# What a Four-Helix Bundle Asks of a Nanobody

The target is the four helix bundle protein from Alistipes, and the binder is a nanobody. Every structure and every binding outcome below is computed from modelled complexes of the two; none has been measured. Residues are numbered sequentially along each chain shown.

Target: MSKCNAEFVETIFGLMFETFWMAPYDPRRSDPVMACFERRARYASALLGKTKLASATEAQLYELRKAVADLEESVQWIGGSGLFPRADCTEALERVRRIRGVLAERRGVAAK

Starting nanobody: QVQLVESGGGLVQAGDSLRVSCAGSGFTFSESVLGWFRQAPGKEREFVASILADDRTYYADSVRGRFTISRDNAESMMYLQMNSLKPEDTAVYYCAALTLDPDPSNKFGASLYWGQGTQVTVSS

Computed backbone of the complex, before any changes:
Amino acid sequence: MSKCNAEFVETIFGLMFETFWMAPYDPRRSDPVMACFERRARYASALLGKTKLASATEAQLYELRKAVADLEESVQWIGGSGLFPRADCTEALERVRRIRGVLAERRGVAAK
Amino acid sequence: QVQLVESGGGLVQAGDSLRVSCAGSGFTFSESVLGWFRQAPGKEREFVASILADDRTYYADSVRGRFTISRDNAESMMYLQMNSLKPEDTAVYYCAALTLDPDPSNKFGASLYWGQGTQVTVSS
């Protein structure tokens, strides 16, 4: 039921705070690929964190799918950048693609 | 202005319990993802726990089963109940809030805010 969006936020938090974590003053912080990733990860997590998937409308699902697709694009850019180990980038991309797959299959509640 | 203010830290013995609190203001508390992070001396800040707007939770493996995050939207408070404390839990604990910007024309506008932290010290 709503288990899916908690799992999705958990996945994105793992990307922000484990897989692609950067210490203060890490030189990778100045790369615009990382700034874009952090913005998109924050937005996707915030949107998932406020949206009840069980009662989400098609408009809400559209915005979630778009936010996660943009996040996937940023993970692809990190993968192409050489800033992190390739295996970590491949795993991160697979996890985001699983989120996209679940969101793509879901239907919105007719309410409007 | 956004404010996050932690309280309830202190010195305790291993095996004790302690509850830390976070008061939030200046943002839509009830719609935000909230979390706790911690930073031990000489270490990087690490994730502890998070709670979604619908009260679903996620915990770091090192604290799962011992710590419980909760929220009270009516009072704009978040809590971390820490049981079975270990010396390894000694850290400054920070609350965090992840919230969408209120201006809907600001596409991808979400901000991560931090408190100033509260010290938790667990002696053996």

## 1. R56->Q

How does R56->Q, in CDR2, change affinity for the target? It probably raises it, and the mutant becomes the running best. In the starting model, the R56 side chain hydrogen-bonds to the backbone of the target's S2 and rests against that residue. Q56 lies only loosely near the target's C4, N5 and A6. The contacts don't account for a gain. One inference is that dropping a positive charge helps beside the target's K3.

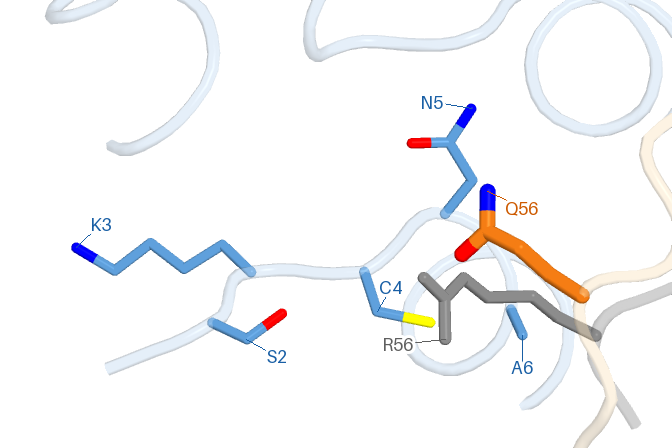
R56->Q in close-up, with the old side chain in gray, the new one in orange and target residues S2, K3, C4, N5 and A6 in blue. Throughout, dashed lines are the polar contacts of just the one model drawn; the text counts only contacts that most of the models share.

## 2. Y58->T with F108->Y

How do Y58->T in CDR2 and F108->Y in CDR3, made together, alter the way the binder recognises the target? Predicted recognition improves, and both replacements are carried forward. Y58 lies against the target's A6, E7 and E10; the smaller T58 gives up E7 but adds a hydrogen bond to E10. At 108, the ring stays against the target's Y43, and the tyrosine also hydrogen-bonds to K66. Both new side chains bring a polar group to a charged target residue, which may help, but this mutant can't show which one matters.

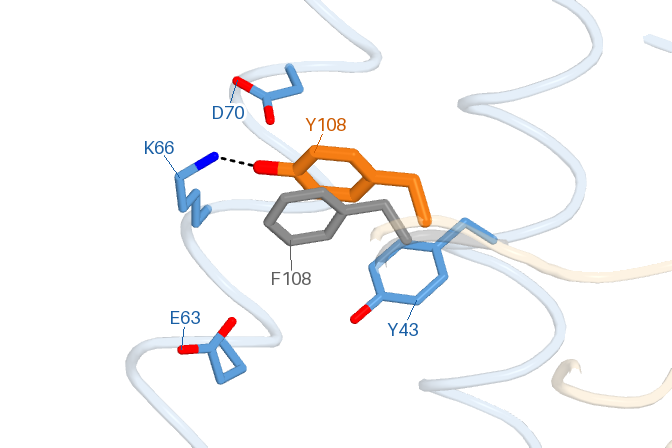
The F108->Y half of the pair, with target residues Y43, E63, K66 and D70.

## 3. D54->I

Does D54->I, in CDR2, leave binding unchanged? No, predicted binding goes up, and I54 joins the running best. D54 sits near the target's K52 without firm contact. I54 lies against the target's N5, G49, K50, T51 and K52, and its backbone hydrogen-bonds with that of G49. Nearby, the binder's A53 now touches K50 and the Q56 side chain hydrogen-bonds to the backbone of A6, while V33 loses its contact with G49. The likely reason is that an uncharged side chain settles against this stretch better than the acid did.

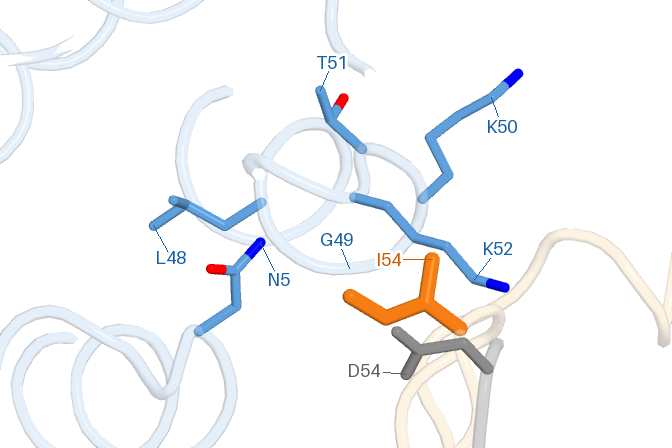
D54->I beside target residues N5, L48, G49, K50, T51 and K52.

## 4. Y108->D

How does Y108->D, in CDR3, change affinity for the target? It probably leaves it about unchanged, so the running best keeps Y108. The tyrosine lies against the target's Y43 and hydrogen-bonds to K66. D108 still touches Y43 and now hydrogen-bonds to it, but the link to K66 is gone. One polar contact replaces another, which may be why the prediction barely moves.

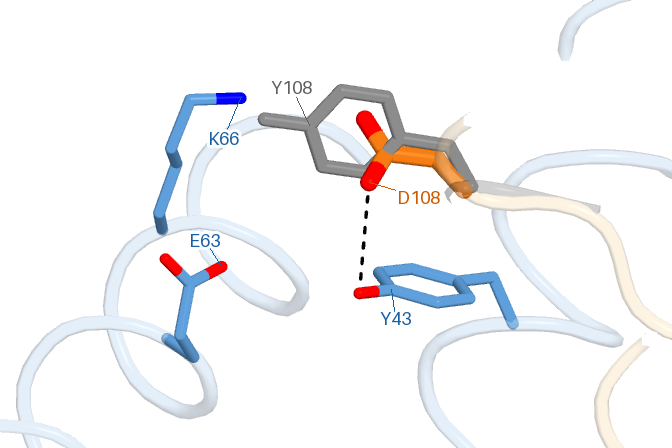
Y108->D, with target residues Y43, E63 and K66.

## 5. A110->S

How does A110->S, in CDR3, alter the way the binder recognises the target? Predicted recognition worsens by a large margin, and the running best keeps A110. The listed contact is the same before and after: both side chains rest against the target's R42. The contacts therefore don't explain the drop. Serine is only slightly larger than alanine but adds a polar hydroxyl, and a tentative inference is that this spot has no good place for one.

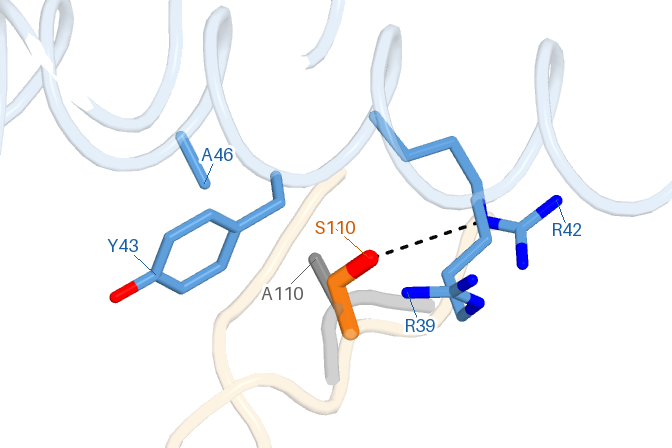
A110->S near target residues R39, R42, Y43 and A46.

## 6. L100->T with Y108->V

Do L100->T and Y108->V, both in CDR3, leave binding unchanged? Yes, about unchanged by prediction, and neither replacement is kept. L100 lies against the target's Y43, A46 and K50, whereas T100 keeps only K50, through a hydrogen bond. V108 has no steady contact, so the ties to Y43 and K66 are lost, and the binder's L98 also lets go of F13. That much lost contact would suggest a penalty, and the model doesn't show why none appears.

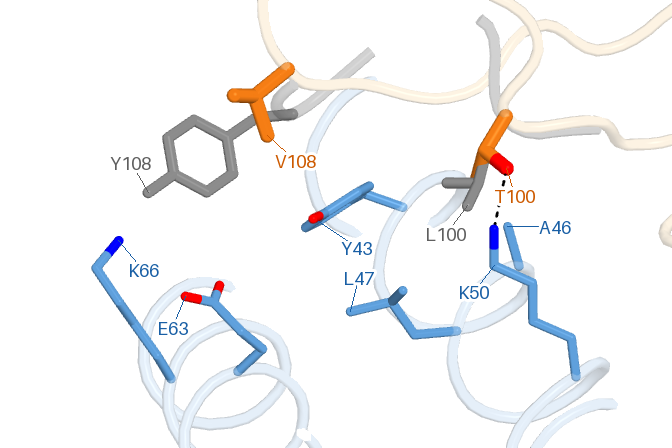
L100->T and Y108->V, with target residues Y43, A46, L47, K50, E63 and K66.

## 7. K107->L

How does K107->L, in CDR3, change affinity for the target? It probably leaves it about unchanged, and the running best keeps K107. The lysine only skirts the target's Y43, and L107 makes no steady contact at all. With so little touching the target beforehand, there is probably little to lose.

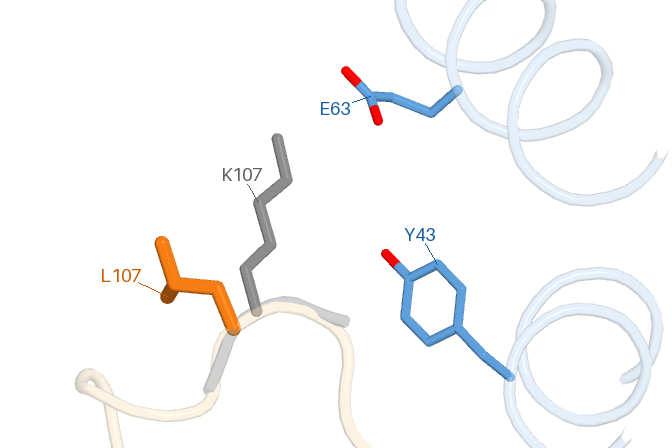
K107->L, with target residues Y43 and E63.

## 8. Y59->K

How does Y59->K, at the edge of CDR2, alter the way the binder recognises the target? Predicted recognition is about unchanged, and the running best keeps Y59. Both side chains come only loosely near the target's E10. A lysine could in principle pair with that acid, but the model shows no salt bridge, probably because the two are too far apart.

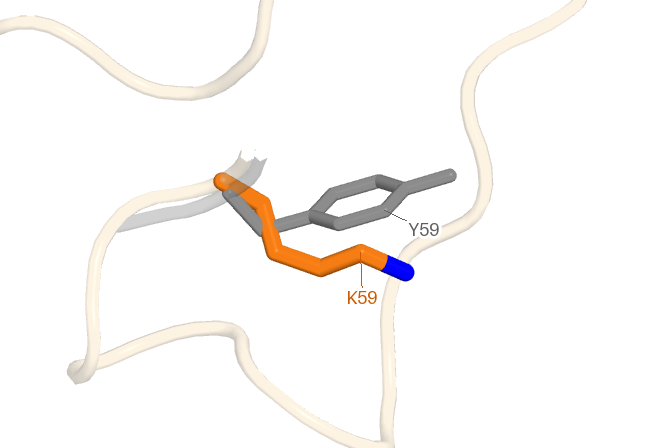
Y59->K, where no target residue is close enough to be drawn.

## 9. Y108->F

Does Y108->F leave binding unchanged? Yes, about unchanged by prediction, so the running best stays as it is. This replacement undoes half of the earlier pair: F108 keeps its place against the target's Y43 but loses the hydrogen bond to K66. That bond therefore seems to add little here, which hints that T58 did more of the work in that pair, although the running best has since gained I54.

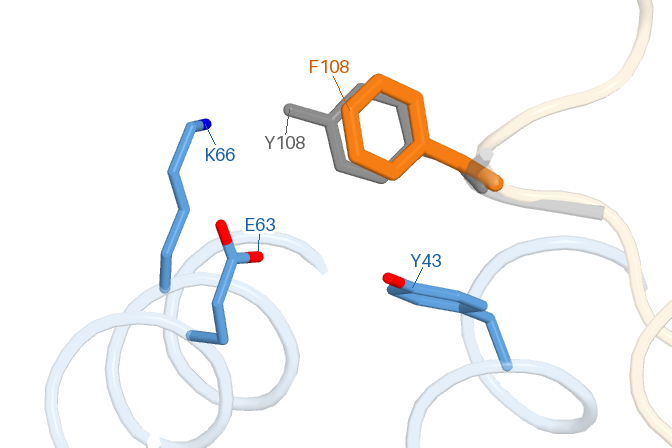
Y108->F, with target residues Y43, E63 and K66.

## 10. K107->P

How does K107->P change affinity for the target? It probably leaves it about unchanged, and K107 stays. Proline, like the lysine before it, only grazes the target's Y43. Proline is also the more rigid residue, yet the prediction shows no clear cost or benefit from that at this position.

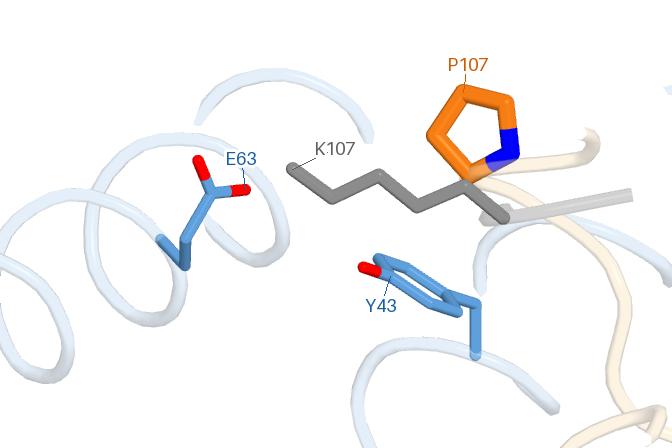
K107->P, with target residues Y43 and E63.

## 11. Y59->H with G109->A

How do Y59->H in CDR2 and G109->A in CDR3 alter the way the binder recognises the target? Predicted recognition is about unchanged, and neither replacement is carried forward. H59 stays loosely near the target's E10, as Y59 did, and A109 stays loosely near Y43, as G109 did. The contacts hardly change, in keeping with the flat result, though a pair could hide small opposing effects.

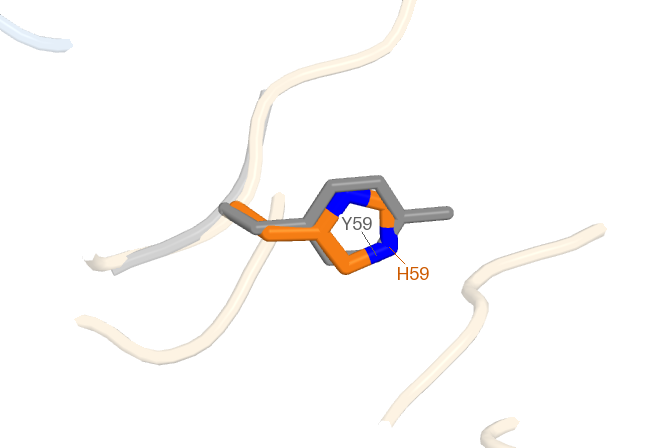
The Y59->H half of the pair, where no target residue is close enough to be drawn.

## 12. Q56->R with T58->Y

Do Q56->R and T58->Y, both in CDR2, leave binding unchanged? No, predicted binding goes down by a large margin, and the running best keeps Q56 and T58. There, the Q56 side chain hydrogen-bonds to the backbone of the target's N5 and A6, while T58 touches A6 and E10 and hydrogen-bonds to E10. The model can't place this mutant on the target reliably, so it offers no new contacts to read. Both replacements restore starting residues, and the pair doesn't reveal which one does the harm.

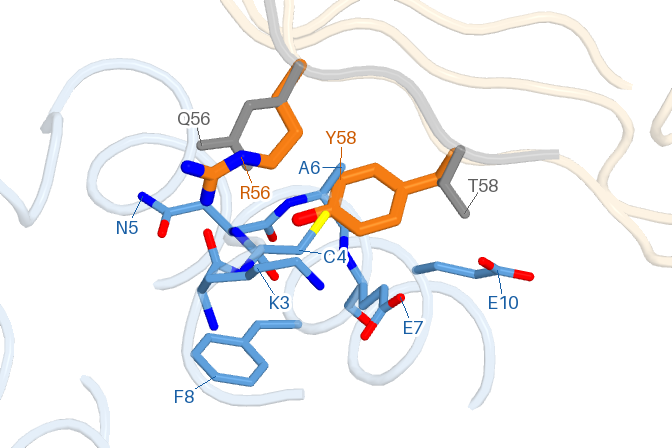
Q56->R and T58->Y laid onto the earlier design's pose, with target residues K3, C4, N5, A6, E7, F8 and E10.

## 13. Y59->A

How does Y59->A change affinity for the target? It probably leaves it about unchanged, and the running best keeps Y59. Alanine removes the whole aromatic ring, yet the residue is still only loosely near the target's E10. The ring therefore seems to contribute little to predicted binding.

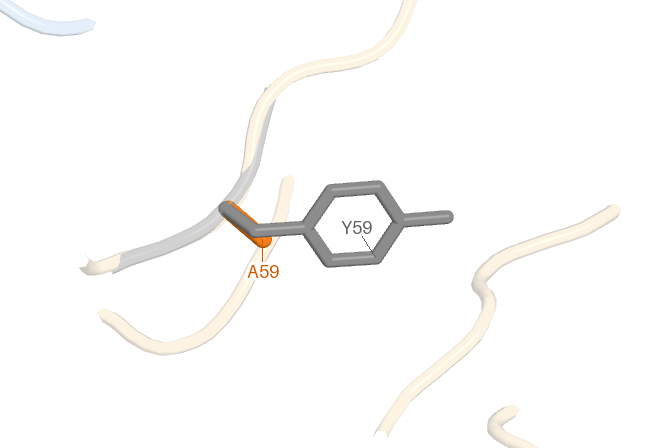
Y59->A, where no target residue is close enough to be drawn.

## 14. T58->K

How does T58->K alter the way the binder recognises the target? Predicted recognition worsens, and T58 stays. K58 still touches the target's A6 and E10, and it trades the hydrogen bond to E10 for a salt bridge. On paper that looks attractive. Nearby, the binder's I54 loses G49 while V33 gains it, so the loop may have shifted slightly. One inference is that the long, charged side chain costs more here than its salt bridge returns.

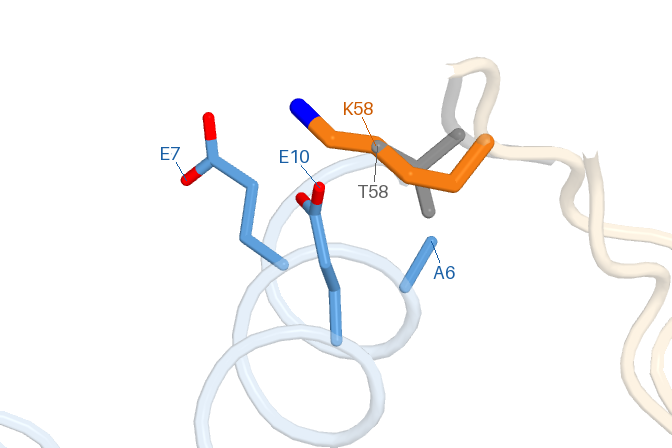
T58->K, with target residues A6, E7 and E10.

## 15. I54->T

Does I54->T leave binding unchanged? Yes, about unchanged by prediction, and the running best keeps I54. T54 gives up contact with the target's N5 and side-chain packing on G49, but still touches K50, T51 and K52 and keeps the backbone hydrogen bond with G49. V33 also regains G49. Threonine is uncharged too, so avoiding a charge may matter more at this position than being strongly greasy.

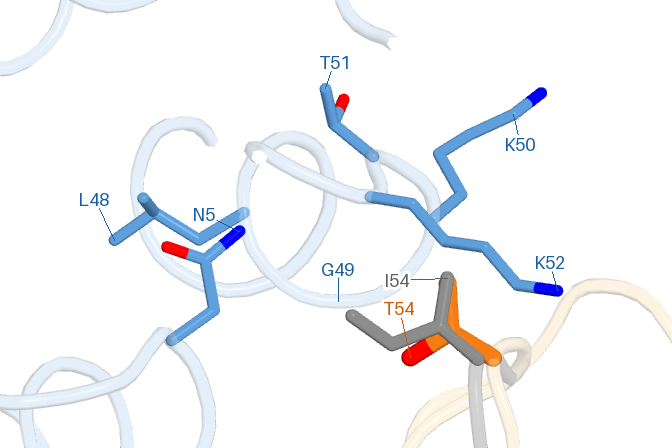
I54->T beside target residues N5, L48, G49, K50, T51 and K52.

## 16. Y108->H

How does Y108->H change affinity for the target? It probably leaves it about unchanged, and Y108 stays. Histidine keeps an aromatic ring against the target's Y43 but loses the hydrogen bond to K66. The result matches that of phenylalanine at this position, again suggesting that the K66 bond carries little weight.

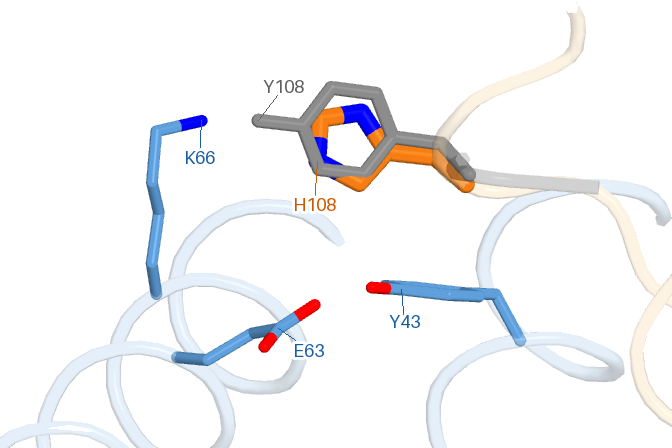
Y108->H, with target residues Y43, E63 and K66.

## 17. L112->F

How does L112->F, late in CDR3, alter the way the binder recognises the target? Predicted recognition is about unchanged, and the running best keeps L112. Leucine rests against the target's F17; the larger phenylalanine reaches F13, M16, F17 and R42. More contact brings no predicted gain, perhaps because leucine already fills the spot well enough.

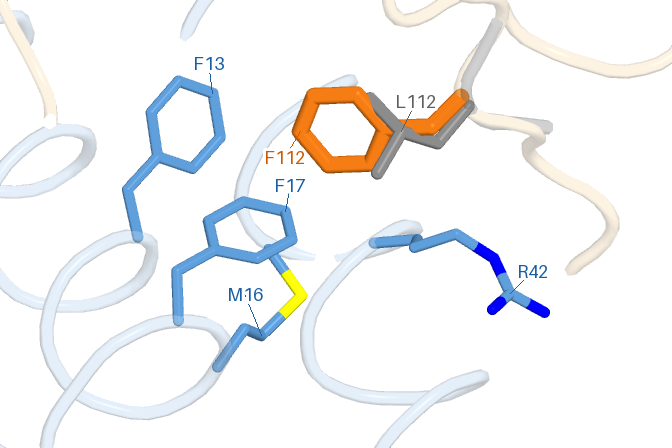
L112->F, with target residues F13, M16, F17 and R42.

## 18. L98->I

Does L98->I, in CDR3, leave binding unchanged? Yes, about unchanged by prediction, and L98 stays. Leucine lies against the target's F13, R42, S45 and A46; isoleucine keeps all but S45, while the binder's V33 loses F13. The two side chains are equally greasy and similar in size, which probably explains the small effect.

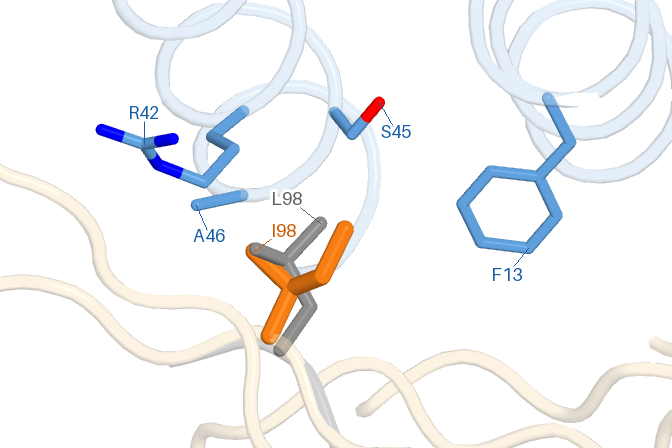
L98->I, with target residues F13, R42, S45 and A46.

## The overall best

The overall best is the mutant that gained I54, carrying R56->Q, Y58->T, F108->Y and D54->I. It is predicted to bind far better than the starting nanobody, and its modelled interface is confident.

Best design: QVQLVESGGGLVQAGDSLRVSCAGSGFTFSESVLGWFRQAPGKEREFVASILAIDQTTYADSVRGRFTISRDNAESMMYLQMNSLKPEDTAVYYCAALTLDPDPSNKYGASLYWGQGTQVTVSS

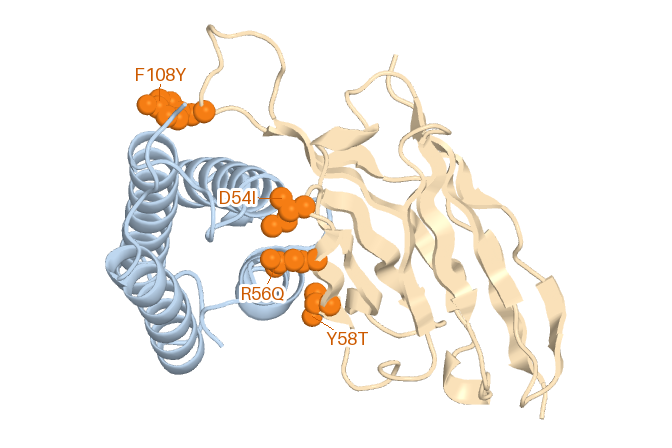
The whole complex, with the target in pale blue, the binder in pale orange and the side chains that differ from the start as orange spheres.

## What this target wants from a binder

The predictions favor a greasy centre. The binder's V33, F37, F47, L98, L112 and W114 gather around the target's F13 and F17, L52 covers N5, A6, V9 and G49, and L100 covers Y43, A46 and K50. Isoleucine at 98 and phenylalanine at 112 are tolerated, so greasiness seems to matter more there than exact shape. Threonine at 100 also passes, though only tested alongside a change at 108.

Around that centre, E31 forms a salt bridge with the target's K50, a sensible match of charges that no mutant here tests. Position 54 favors an uncharged side chain, isoleucine or threonine, over aspartate. Position 58 favors small, polar threonine beside E10; lysine does worse despite its salt bridge. Glutamine suits position 56, and returning to arginine there and tyrosine at 58 together is predicted to be very costly, with the blame unassigned.

Keep alanine at 110, against the target's R42, since even serine is predicted to do great harm. Positions 59, 107 and 108 are forgiving, so they are better places to tune other properties than to seek affinity. Above all, an added contact or salt bridge is no guarantee of a better predicted binder.